# Nanobody design against an *Ilumatobacter fluminis* deaminase: interface review

## The starting design and how it sits

The target is 2-iminobutanoate/2-iminopropanoate deaminase from *Ilumatobacter fluminis*; the sequence used may be one domain of it. The binder is a nanobody. Every structure and every outcome here is computed; nobody has made these proteins or measured their binding.

Target sequence: MSRPPETDLPRLLGPYSPCAAGSGLLFLSGQVAKRPGSVAVVGSVAEQTTQCLDNLFAVLAHEGLGPRHLLKCNVYLVDMHDFSEMNTAYDTALHPWRPARTTVQVAALPQRAAVEIEAIASLDVD

Starting nanobody sequence: QVQLQESGGGLVQPGGSLRLSCTASESLSNIYRNGWYRQISGKERELVARILSGGIFIDYSDSVKGRFTITRDNTKNTVYLQMNSLKRGDTAVYYCNALLRTESAFRFIWGQGTQVTVSS

Here is the predicted structure of the unmutated complex.
């Protein structure tokens, strides 16, 4: 079996797809730090950041894509004081790749998450 | 193609210990995440332990914290799961997995599993 089981994909929290393609791009739905097989969000900002990216990597793996396909990540924090802790975990997960990035503070995130990350990938890089 | 081979499963009494090994056919340098999952009969496969970001973050499910330890030995291309204080509820098929990260792909690789039975 070269494709991972469906249990390796992050569970959805609502009526949407994990990703959608169009015009040579893949739009990945935002991820909060759900562990595999669970919808509960727990952990420090660093742990949540790592889990968000791990969830995005699982979706990319399912679609046959790698880090060079990543164009943009959007990072949503409920508290901008967490920027440095998030940034360290983010860099550790993605080094040496550097997609474009936006980081903003929001009023709230689903499941009382501290961090949510979404991404856009290119389907045209081969 | 990277392949993973588990070993170390078996029959053990409650309170006992086992060490599972997961050996990769290639260097661990392209492996971003190593993990152990288990499938208890009649349930979905669930996370047990994992090492993310090349060893920077280690994560355990609540049911195994304090009893199980995951380690990674890059020189032997092997990831270990030390399981102490085993309980009947730990009976399951244990799978190692890896998330490969190469320039062109993220890809999950799974081992074939090893049975752990905790029984008197």
């Amino acid at each position: 079996m070269s494709r991972p089981p469906e249990t390796d994909l992050p569970r959805l929290l609502g009526p949407y797809s994990p990703c959608a393609a169009g015009s040579g791009l893949l739009f990945l739905s935002g991820q909060v730090a759900k562990r595999p097989g669970s919808v509960a969000v727990v952990g420090s900002v660093a742990e949540q950041t790592t889990q968000c990216l791990d969830n995005l990597f699982a979706v990319l793996a399912h679609e046959g894509l790698g880090p060079r396909h990543l164009l943009k990540c959007n990072v949503y924090l409920v508290d901008m004081h967490d920027f440095s802790e998030m940034n360290t975990a983010y860099d550790t997960a993605l080094h040496p790749w550097r997609p474009a990035r936006t980081t903003v503070q929001v009023a709230a995130l689903p499941q009382r998450a501290a961090v949510e990350i979404e991404a856009i990938a290119s389907l045209d890089v081969d | 193609q990277v392949q993973l081979q588990e070993s170390g499963g078996g029959l053990v009494q409650p309170g006992g210990s086992l060490r599972l090994s997961c050996t990769a056919s290639e260097s661990l340098s392209n492996i971003y995440r190593n993990g152990w999952y288990r499938q208890i009969s009649g349930k979905e496969r669930e996370l047990v332990a994992r090492i993310l970001s090349g060893g920077i973050f280690i994560d355990y499910s609540d049911s195994v914290k304090g009893r199980f330890t995951i380690t990674r030995d890059n020189t032997k291309n092997t990831v270990y799961l030390q399981m102490n204080s085993l309980k009947r509820g730990d009976t399951a098929v244990y799978y190692c997995n890896a998330l490969l990260r190469t320039e062109s792909a993220f890809r999950f690789i799974w081992g074939q599993g090893t049975q752990v039975t905790v029984s008197s």

Residues are numbered sequentially along each chain, so nanobody positions do not follow antibody numbering schemes.

In the starting model, CDR3 does much of the work. Binder Phe106 packs into a pocket lined by target Phe57, Leu60, Ala61, Gly66 and Pro67, and Phe108 sits nearby on Pro4, Asp8, Ala58 and Ala61. Binder Glu103, Ser104 and Phe106 also make backbone-to-backbone hydrogen bonds with target Arg68, Gly66 and Leu65. The other half is charged: binder Arg33 and Arg50 form salt bridges with target Asp54, and binder Asp59 forms one with target Arg35. Each trial below modifies the incumbent, the best design so far.

## Trial 1: F108I

This replacement swaps an aromatic CDR3 side chain for a smaller aliphatic one. Variant F108I is annotated as affinity-enhancing, a plain predicted gain over the starting design, and becomes the incumbent. Phe108 packs on target Pro4, Asp8, Ala58 and Ala61; Ile108 keeps all but Pro4. The likely reason is that a compact, greasy side chain suits the small alanines here.

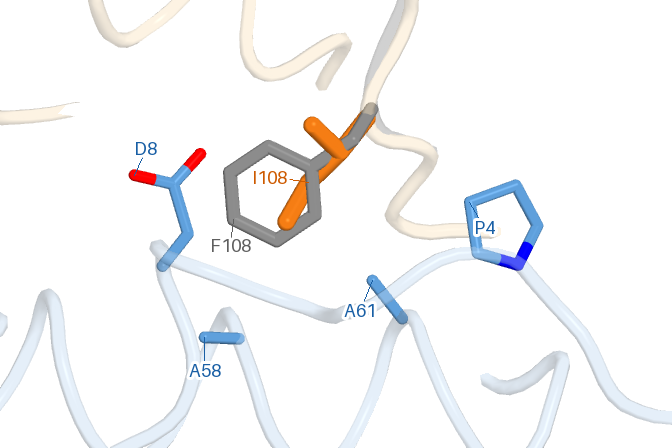
Close-up of F108I with target Pro4, Asp8, Ala58 and Ala61; the old side chain is gray, the new one orange and the target blue. Each close-up shows one of several predicted models, with close polar atoms joined by dashes; the text goes by what most predictions agree on, which may be fewer bonds.

## Trial 2: I56V + I108Y

One replacement trims a CDR2 side chain; the other puts a polar aromatic at 108. Once I56V + I108Y is introduced, the predicted interaction between binder and target weakens, and the incumbent stays. Ile56 has only a marginal contact with target Thr92, and Val56 has none that lasts. Tyr108 gives up Asp8 and Ala58 for Arg3 and Pro4, keeps Ala61, and adds a backbone-to-backbone hydrogen bond with Ser2. The new contacts do not appear to compensate, but the pair cannot be separated here.

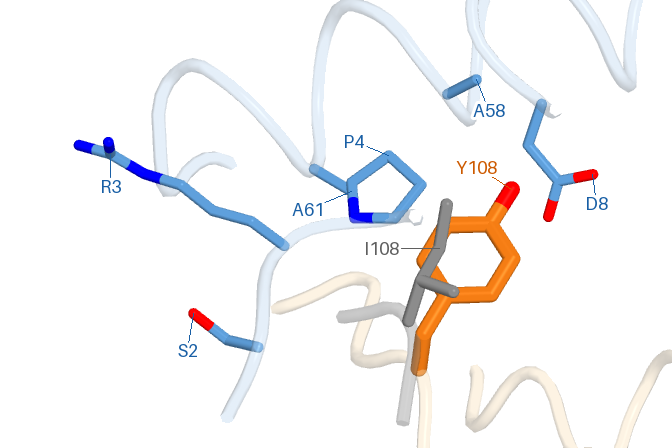
Close-up of I108Y with target Ser2, Arg3, Pro4, Asp8, Ala58 and Ala61.

## Trial 3: N97M

A small polar CDR3 residue becomes a longer hydrophobic one. If N97M is made, binding to the target is likely to be far poorer, so the incumbent stays. Asn97 only grazes target Asp8, and the variant's placement on the target is too uncertain to read contacts from. Methionine offers nothing polar to an aspartate, but so slight a contact does not explain so large a predicted loss.

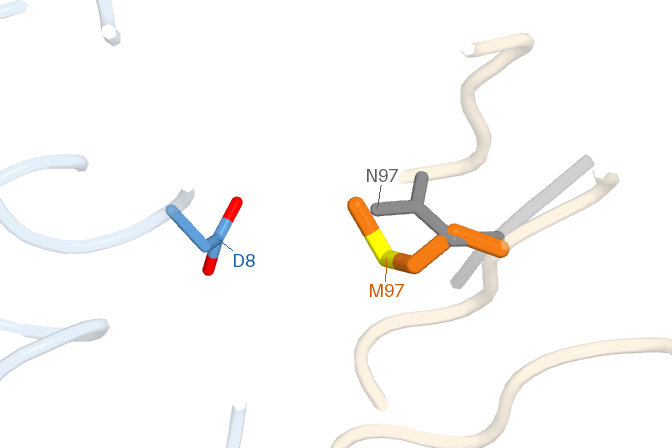
Close-up of N97M beside target Asp8.

## Trial 4: R101A + A105H

Both replacements are in CDR3: one removes a long cationic side chain, the other enlarges a small one. The binder bearing R101A + A105H is predicted to engage the target far less tightly than the incumbent, which is retained. Arg101 packs on target Pro67 and its side chain hydrogen-bonds to the backbone of Ala93 and His95; alanine can do neither. Ala105 lightly touches Leu65, Gly66 and Pro67, where histidine may be too bulky. The model settles on no reliable placement, and the two effects remain entangled.

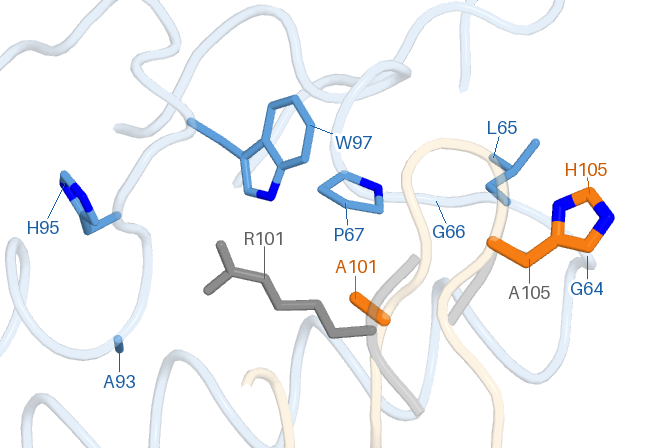
Close-up of R101A + A105H with target Gly64, Leu65, Gly66, Pro67, Ala93, His95 and Trp97.

## Trial 5: N34M + S104D

A CDR1 asparagine becomes methionine, and a CDR3 serine becomes aspartate. When N34M + S104D is applied, contact with the target should strengthen greatly, and the double variant becomes the incumbent. Position 34 has no lasting target contact before or after. Asp104 keeps the backbone-to-backbone hydrogen bond with target Gly66 and adds packing and a salt bridge with Arg68. That opposite-charge pairing is a plausible source of the gain, though no variant isolates it from N34M.

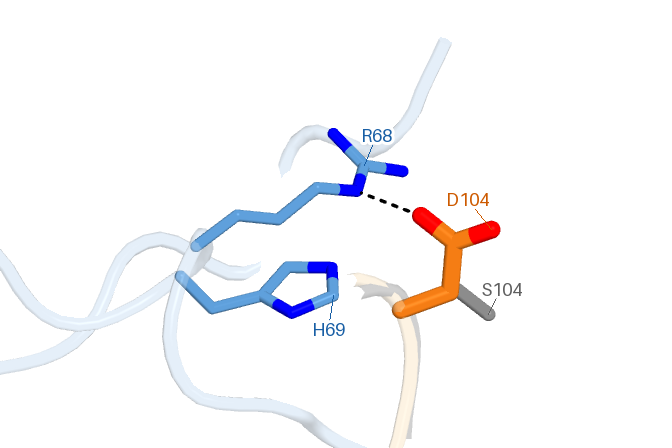
Close-up of S104D with target Arg68 and His69.

## Trial 6: I108Y

The tyrosine at 108 returns, this time alone. Variant I108Y is annotated as strongly affinity-lowering in the predictions, and the incumbent stays. Ile108 packs on target Asp8, Ala58 and Ala61; Tyr108 keeps only Ala61 and adds Pro4 and Pro5. Packing by binder Arg33 on Asp54, Tyr37 on Pro36 and Leu52 on Thr50 also disappears. Isoleucine is favored over both aromatics tried here, which suggests that this spot prefers a smaller side chain.

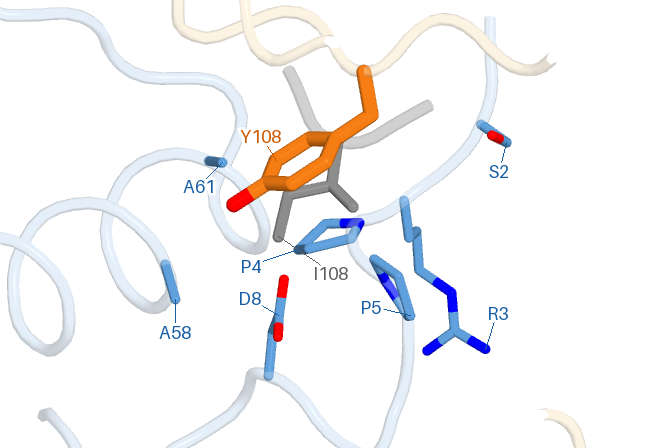
Close-up of I108Y with target Ser2, Arg3, Pro4, Pro5, Asp8, Ala58 and Ala61.

## Trial 7: R50G + D59G

Two charged CDR2 side chains are removed together. Once R50G + D59G is introduced, the predicted interaction weakens severely, and the variant is set aside. Arg50 packs on target Pro36, hydrogen-bonds to Gln51 and forms a salt bridge with Asp54; Asp59 forms one with Arg35. Glycine has no side chain to replace any of this, and no dependable placement results. The shares of the two losses are unknown.

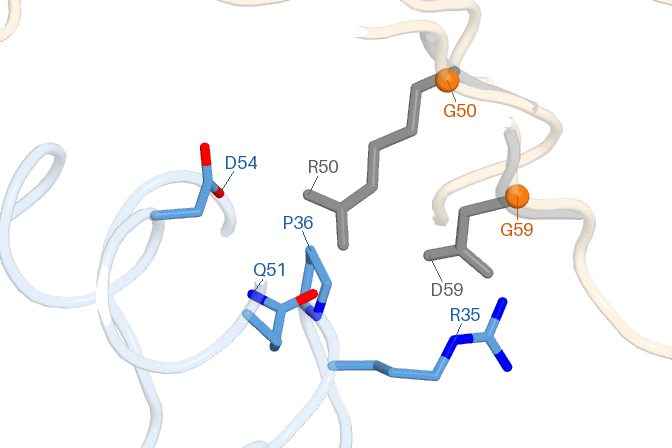
Close-up of R50G + D59G, laid onto the earlier design's pose, with target Arg35, Pro36, Gln51 and Asp54.

## Trial 8: R101N + D104F

In CDR3, a long cation becomes a short neutral side chain and an anion becomes an aromatic. If R101N + D104F is made, binding is likely to be far poorer, and the incumbent stays. Arg101 packs on target Pro67 and Trp97 and hydrogen-bonds to the backbone of Ala93 and His95, while Asp104 pairs with Arg68. Asparagine is shorter and phenylalanine uncharged, so both sets of contacts are at risk. The variant has no trustworthy pose to show which matters more.

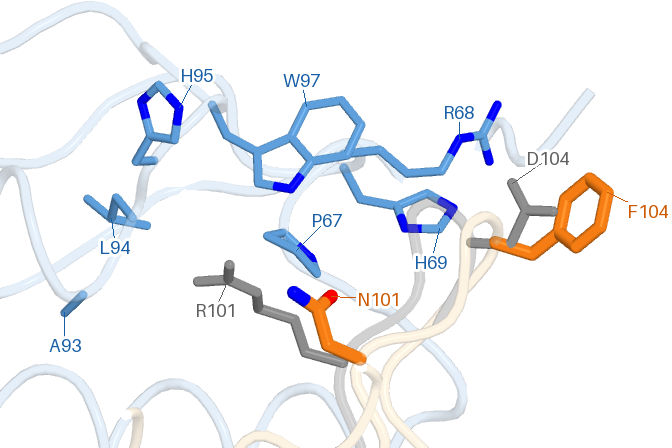
Close-up of R101N + D104F with target Pro67, Arg68, His69, Ala93, Leu94, His95 and Trp97.

## Trial 9: Y32A

A large CDR1 aromatic is cut back to a methyl group. The binder bearing Y32A is predicted to engage the target about as tightly as the incumbent does, so it is not carried forward. Tyr32 packs on target Phe57 and Ala93; Ala32 makes no steady contact. That packing apparently contributes little to the predicted binding.

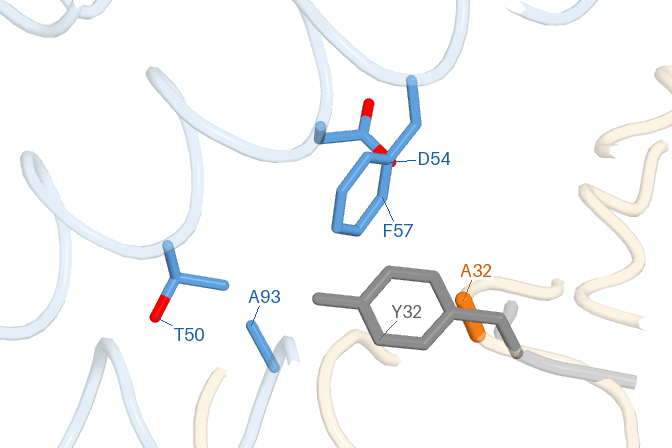
Close-up of Y32A with target Thr50, Asp54, Phe57 and Ala93.

## Trial 10: F106G

The CDR3 phenylalanine in the hydrophobic pocket loses its side chain. When F106G is applied, contact with the target should weaken drastically, and the incumbent stays. Phe106 packs on target Phe57, Leu60, Ala61, Gly66 and Pro67, with a backbone-to-backbone hydrogen bond to Leu65. Glycine cannot fill the pocket, which probably explains why no secure placement is found.

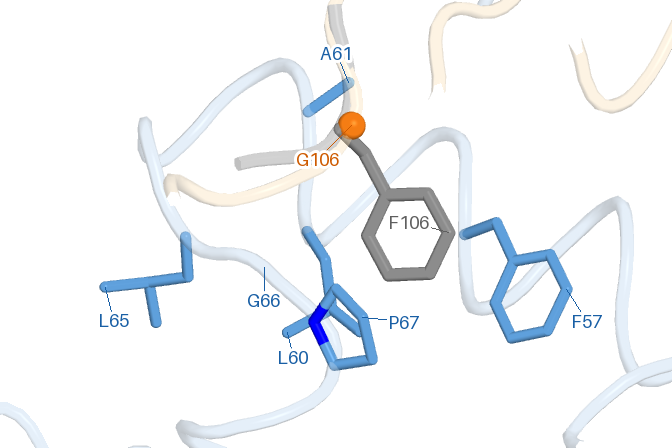
Close-up of F106G, laid onto the earlier design's pose, with target Phe57, Leu60, Ala61, Leu65, Gly66 and Pro67.

## Trial 11: D59E

This CDR2 replacement keeps the negative charge but lengthens the side chain. Variant D59E is annotated as strongly affinity-lowering by prediction, and is not adopted. Asp59 forms a salt bridge with target Arg35; with Glu59 the complex has no well-defined pose. Charge alone seems insufficient, and the extra length may not be accommodated.

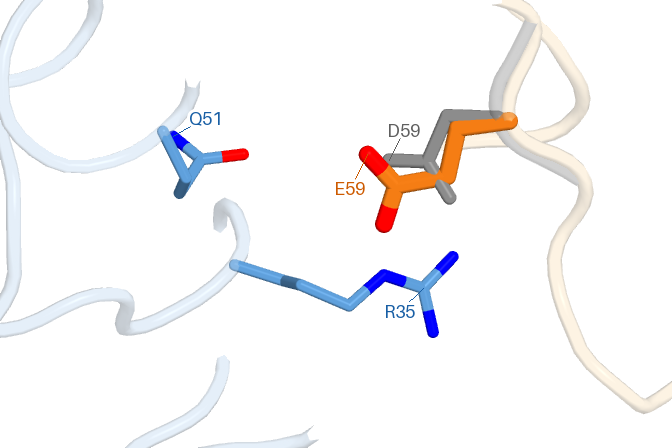
Close-up of D59E, laid onto the earlier design's pose, with target Arg35 and Gln51.

## Trial 12: L52G + S53G

Two neighboring CDR2 side chains are stripped away. Once L52G + S53G is introduced, the predicted interaction weakens greatly, and the incumbent remains. Leu52 packs on target Thr50 and Asp54, and Ser53 has faint contact with Thr50, Thr92 and Ala93; neither glycine holds a steady contact. Packing by binder Arg50, Glu103 and Asp104 is lost too. Missing side-chain bulk is a reasonable explanation, with Leu52 the larger contributor of contacts beforehand.

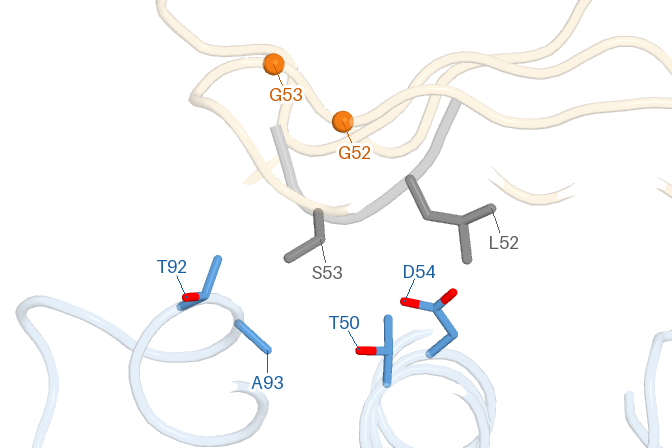
Close-up of L52G + S53G with target Thr50, Asp54, Thr92 and Ala93.

## Trial 13: F57H

A hydrophobic CDR2 aromatic becomes a smaller, more polar one. If F57H is made, binding is likely to be poorer, a plain rather than drastic loss, and the incumbent stays. Phe57 packs on target Glu47 and Thr50; His57 keeps only Thr50. Elsewhere, binder Arg33 and Tyr37 gain polar contacts with Asp8 while Trp110 loses its hydrogen bond there. Reduced hydrophobic surface at 57 may outweigh those gains.

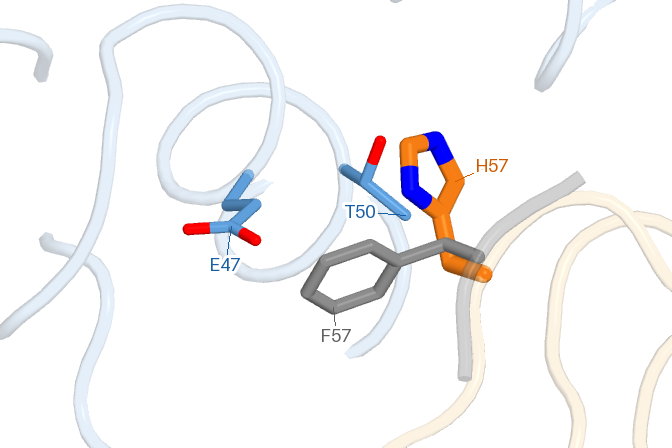
Close-up of F57H with target Glu47 and Thr50.

## Trial 14: L99F + F106E

In CDR3, an aliphatic side chain becomes aromatic and the pocket phenylalanine becomes an acid. The binder bearing L99F + F106E is predicted to engage the target far less tightly than the incumbent, which stays. Leu99 packs on target Phe57, and Phe106 fills the pocket described above. A charged glutamate is a poor match for that hydrophobic lining, though L99F may also contribute. No firm pose emerges.

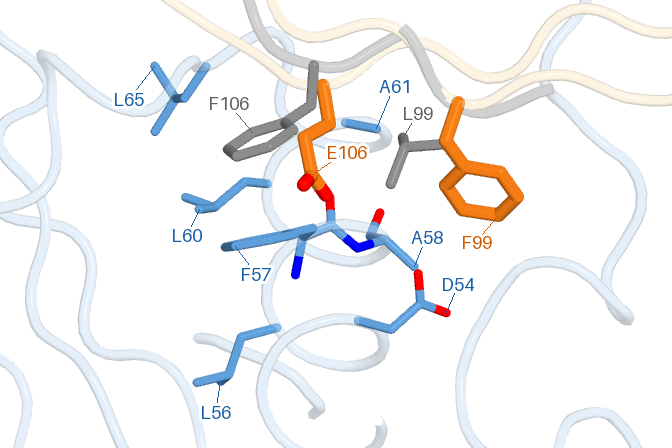
Close-up of L99F + F106E, laid onto the earlier design's pose, with target Asp54, Leu56, Phe57, Ala58, Leu60, Ala61 and Leu65.

## Trial 15: D59N

Here position 59 keeps its approximate size but loses its charge. When D59N is applied, contact with the target should weaken markedly, and the replacement is dropped. The salt bridge between binder Asp59 and target Arg35 vanishes, and Asn59 makes no steady contact. The hydrogen bonds from Tyr60's backbone to Arg35 and from Trp110 to Asp8 go as well. Neutral asparagine cannot pair with arginine's charge as aspartate does.

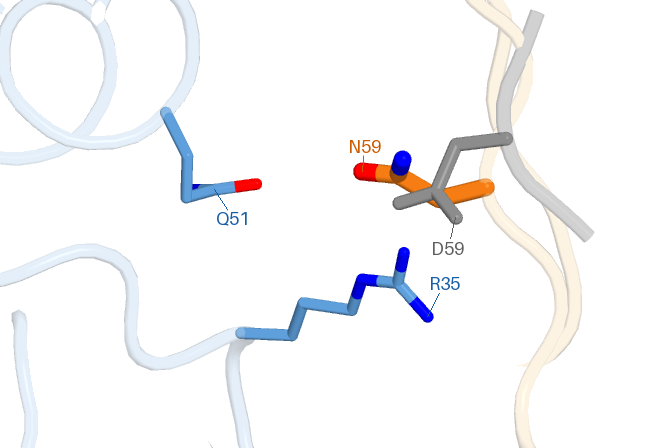
Close-up of D59N with target Arg35 and Gln51.

## Trial 16: N97K + D104Y

CDR3 gains a cation at 97 and exchanges its acid at 104 for a neutral aromatic. Variant N97K + D104Y is annotated as strongly affinity-lowering in the predictions, so the incumbent stays. Asn97 scarcely meets target Asp8, whereas Asp104 has its salt bridge with Arg68, which tyrosine cannot form. That loss is a likely factor, but the pose is unresolved and N97K is not tested separately.

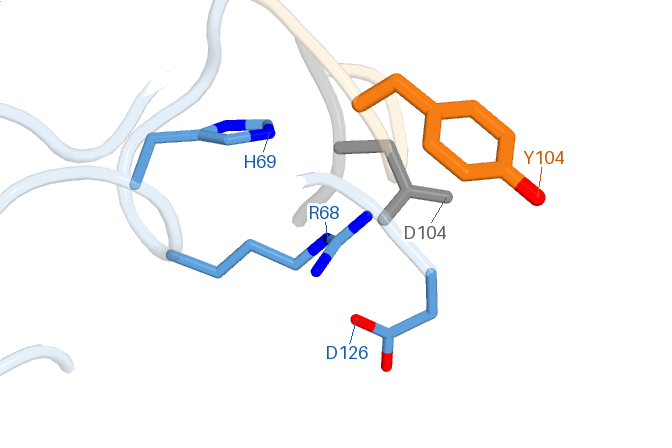
Close-up of N97K + D104Y, showing D104Y laid onto the earlier design's pose with target Arg68, His69 and Asp126.

## Trial 17: L52F

A CDR2 aliphatic side chain becomes a larger aromatic. Once L52F is introduced, the predicted interaction strengthens plainly, and the variant becomes the incumbent. Phe52 packs on the same target residues as Leu52, Thr50 and Asp54, perhaps with more surface. Binder Tyr32 gains packing on Asp54 and a side-chain hydrogen bond to Thr50's backbone. Against that, Glu44 loses its salt bridge with Arg11, Arg101 loses some contacts, and Arg50 now lies near like-charged Arg35. The contacts do not fully account for the gain.

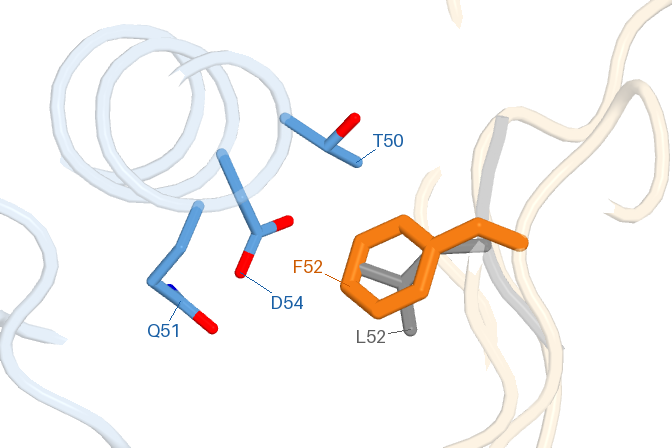
Close-up of L52F with target Thr50, Gln51 and Asp54.

## The resulting design

The best design combines F108I, N34M, S104D and L52F, and is predicted to bind far better than the start.

Final nanobody sequence: QVQLQESGGGLVQPGGSLRLSCTASESLSNIYRMGWYRQISGKERELVARIFSGGIFIDYSDSVKGRFTITRDNTKNTVYLQMNSLKRGDTAVYYCNALLRTEDAFRIIWGQGTQVTVSS

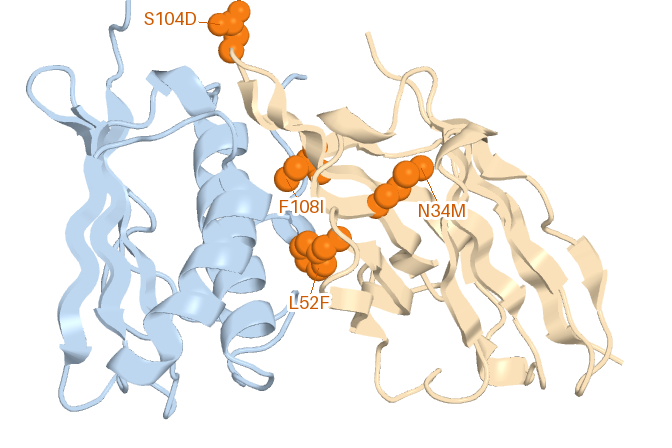
The whole final complex, with the target pale blue, the binder pale orange and the side chains that differ from the start as orange spheres.

## What this target wants from a binder

The predictions favor a hydrophobic CDR3 core flanked by well-matched charges. At 106, keep phenylalanine: glycine fails alone, and glutamate fails alongside L99F. At 108, isoleucine is favored over phenylalanine and tyrosine.

Position 59 is the strictest: aspartate faces target Arg35, and neither a longer acid nor a neutral side chain of similar size substitutes. Arg50, facing Asp54 and Gln51, is worth keeping, although it is tested only together with D59G. Aspartate at 104 suits Arg68, and the aromatics tried there do badly, but always with a second replacement. The same doubt covers Arg101, whose substitutes fail only in pairs.

In CDR2, position 52 favors a large hydrophobic side chain, with phenylalanine ahead of leucine, and position 57 favors phenylalanine over histidine. Position 32 tolerated alanine before L52F, but Tyr32 has since gained contacts, so that freedom may no longer hold. Leave Asn97 alone, even though its contacts do not say why. Above all, avoid stripping side chains to glycine, burying charge in the pocket, or neutralizing the acid opposite Arg35.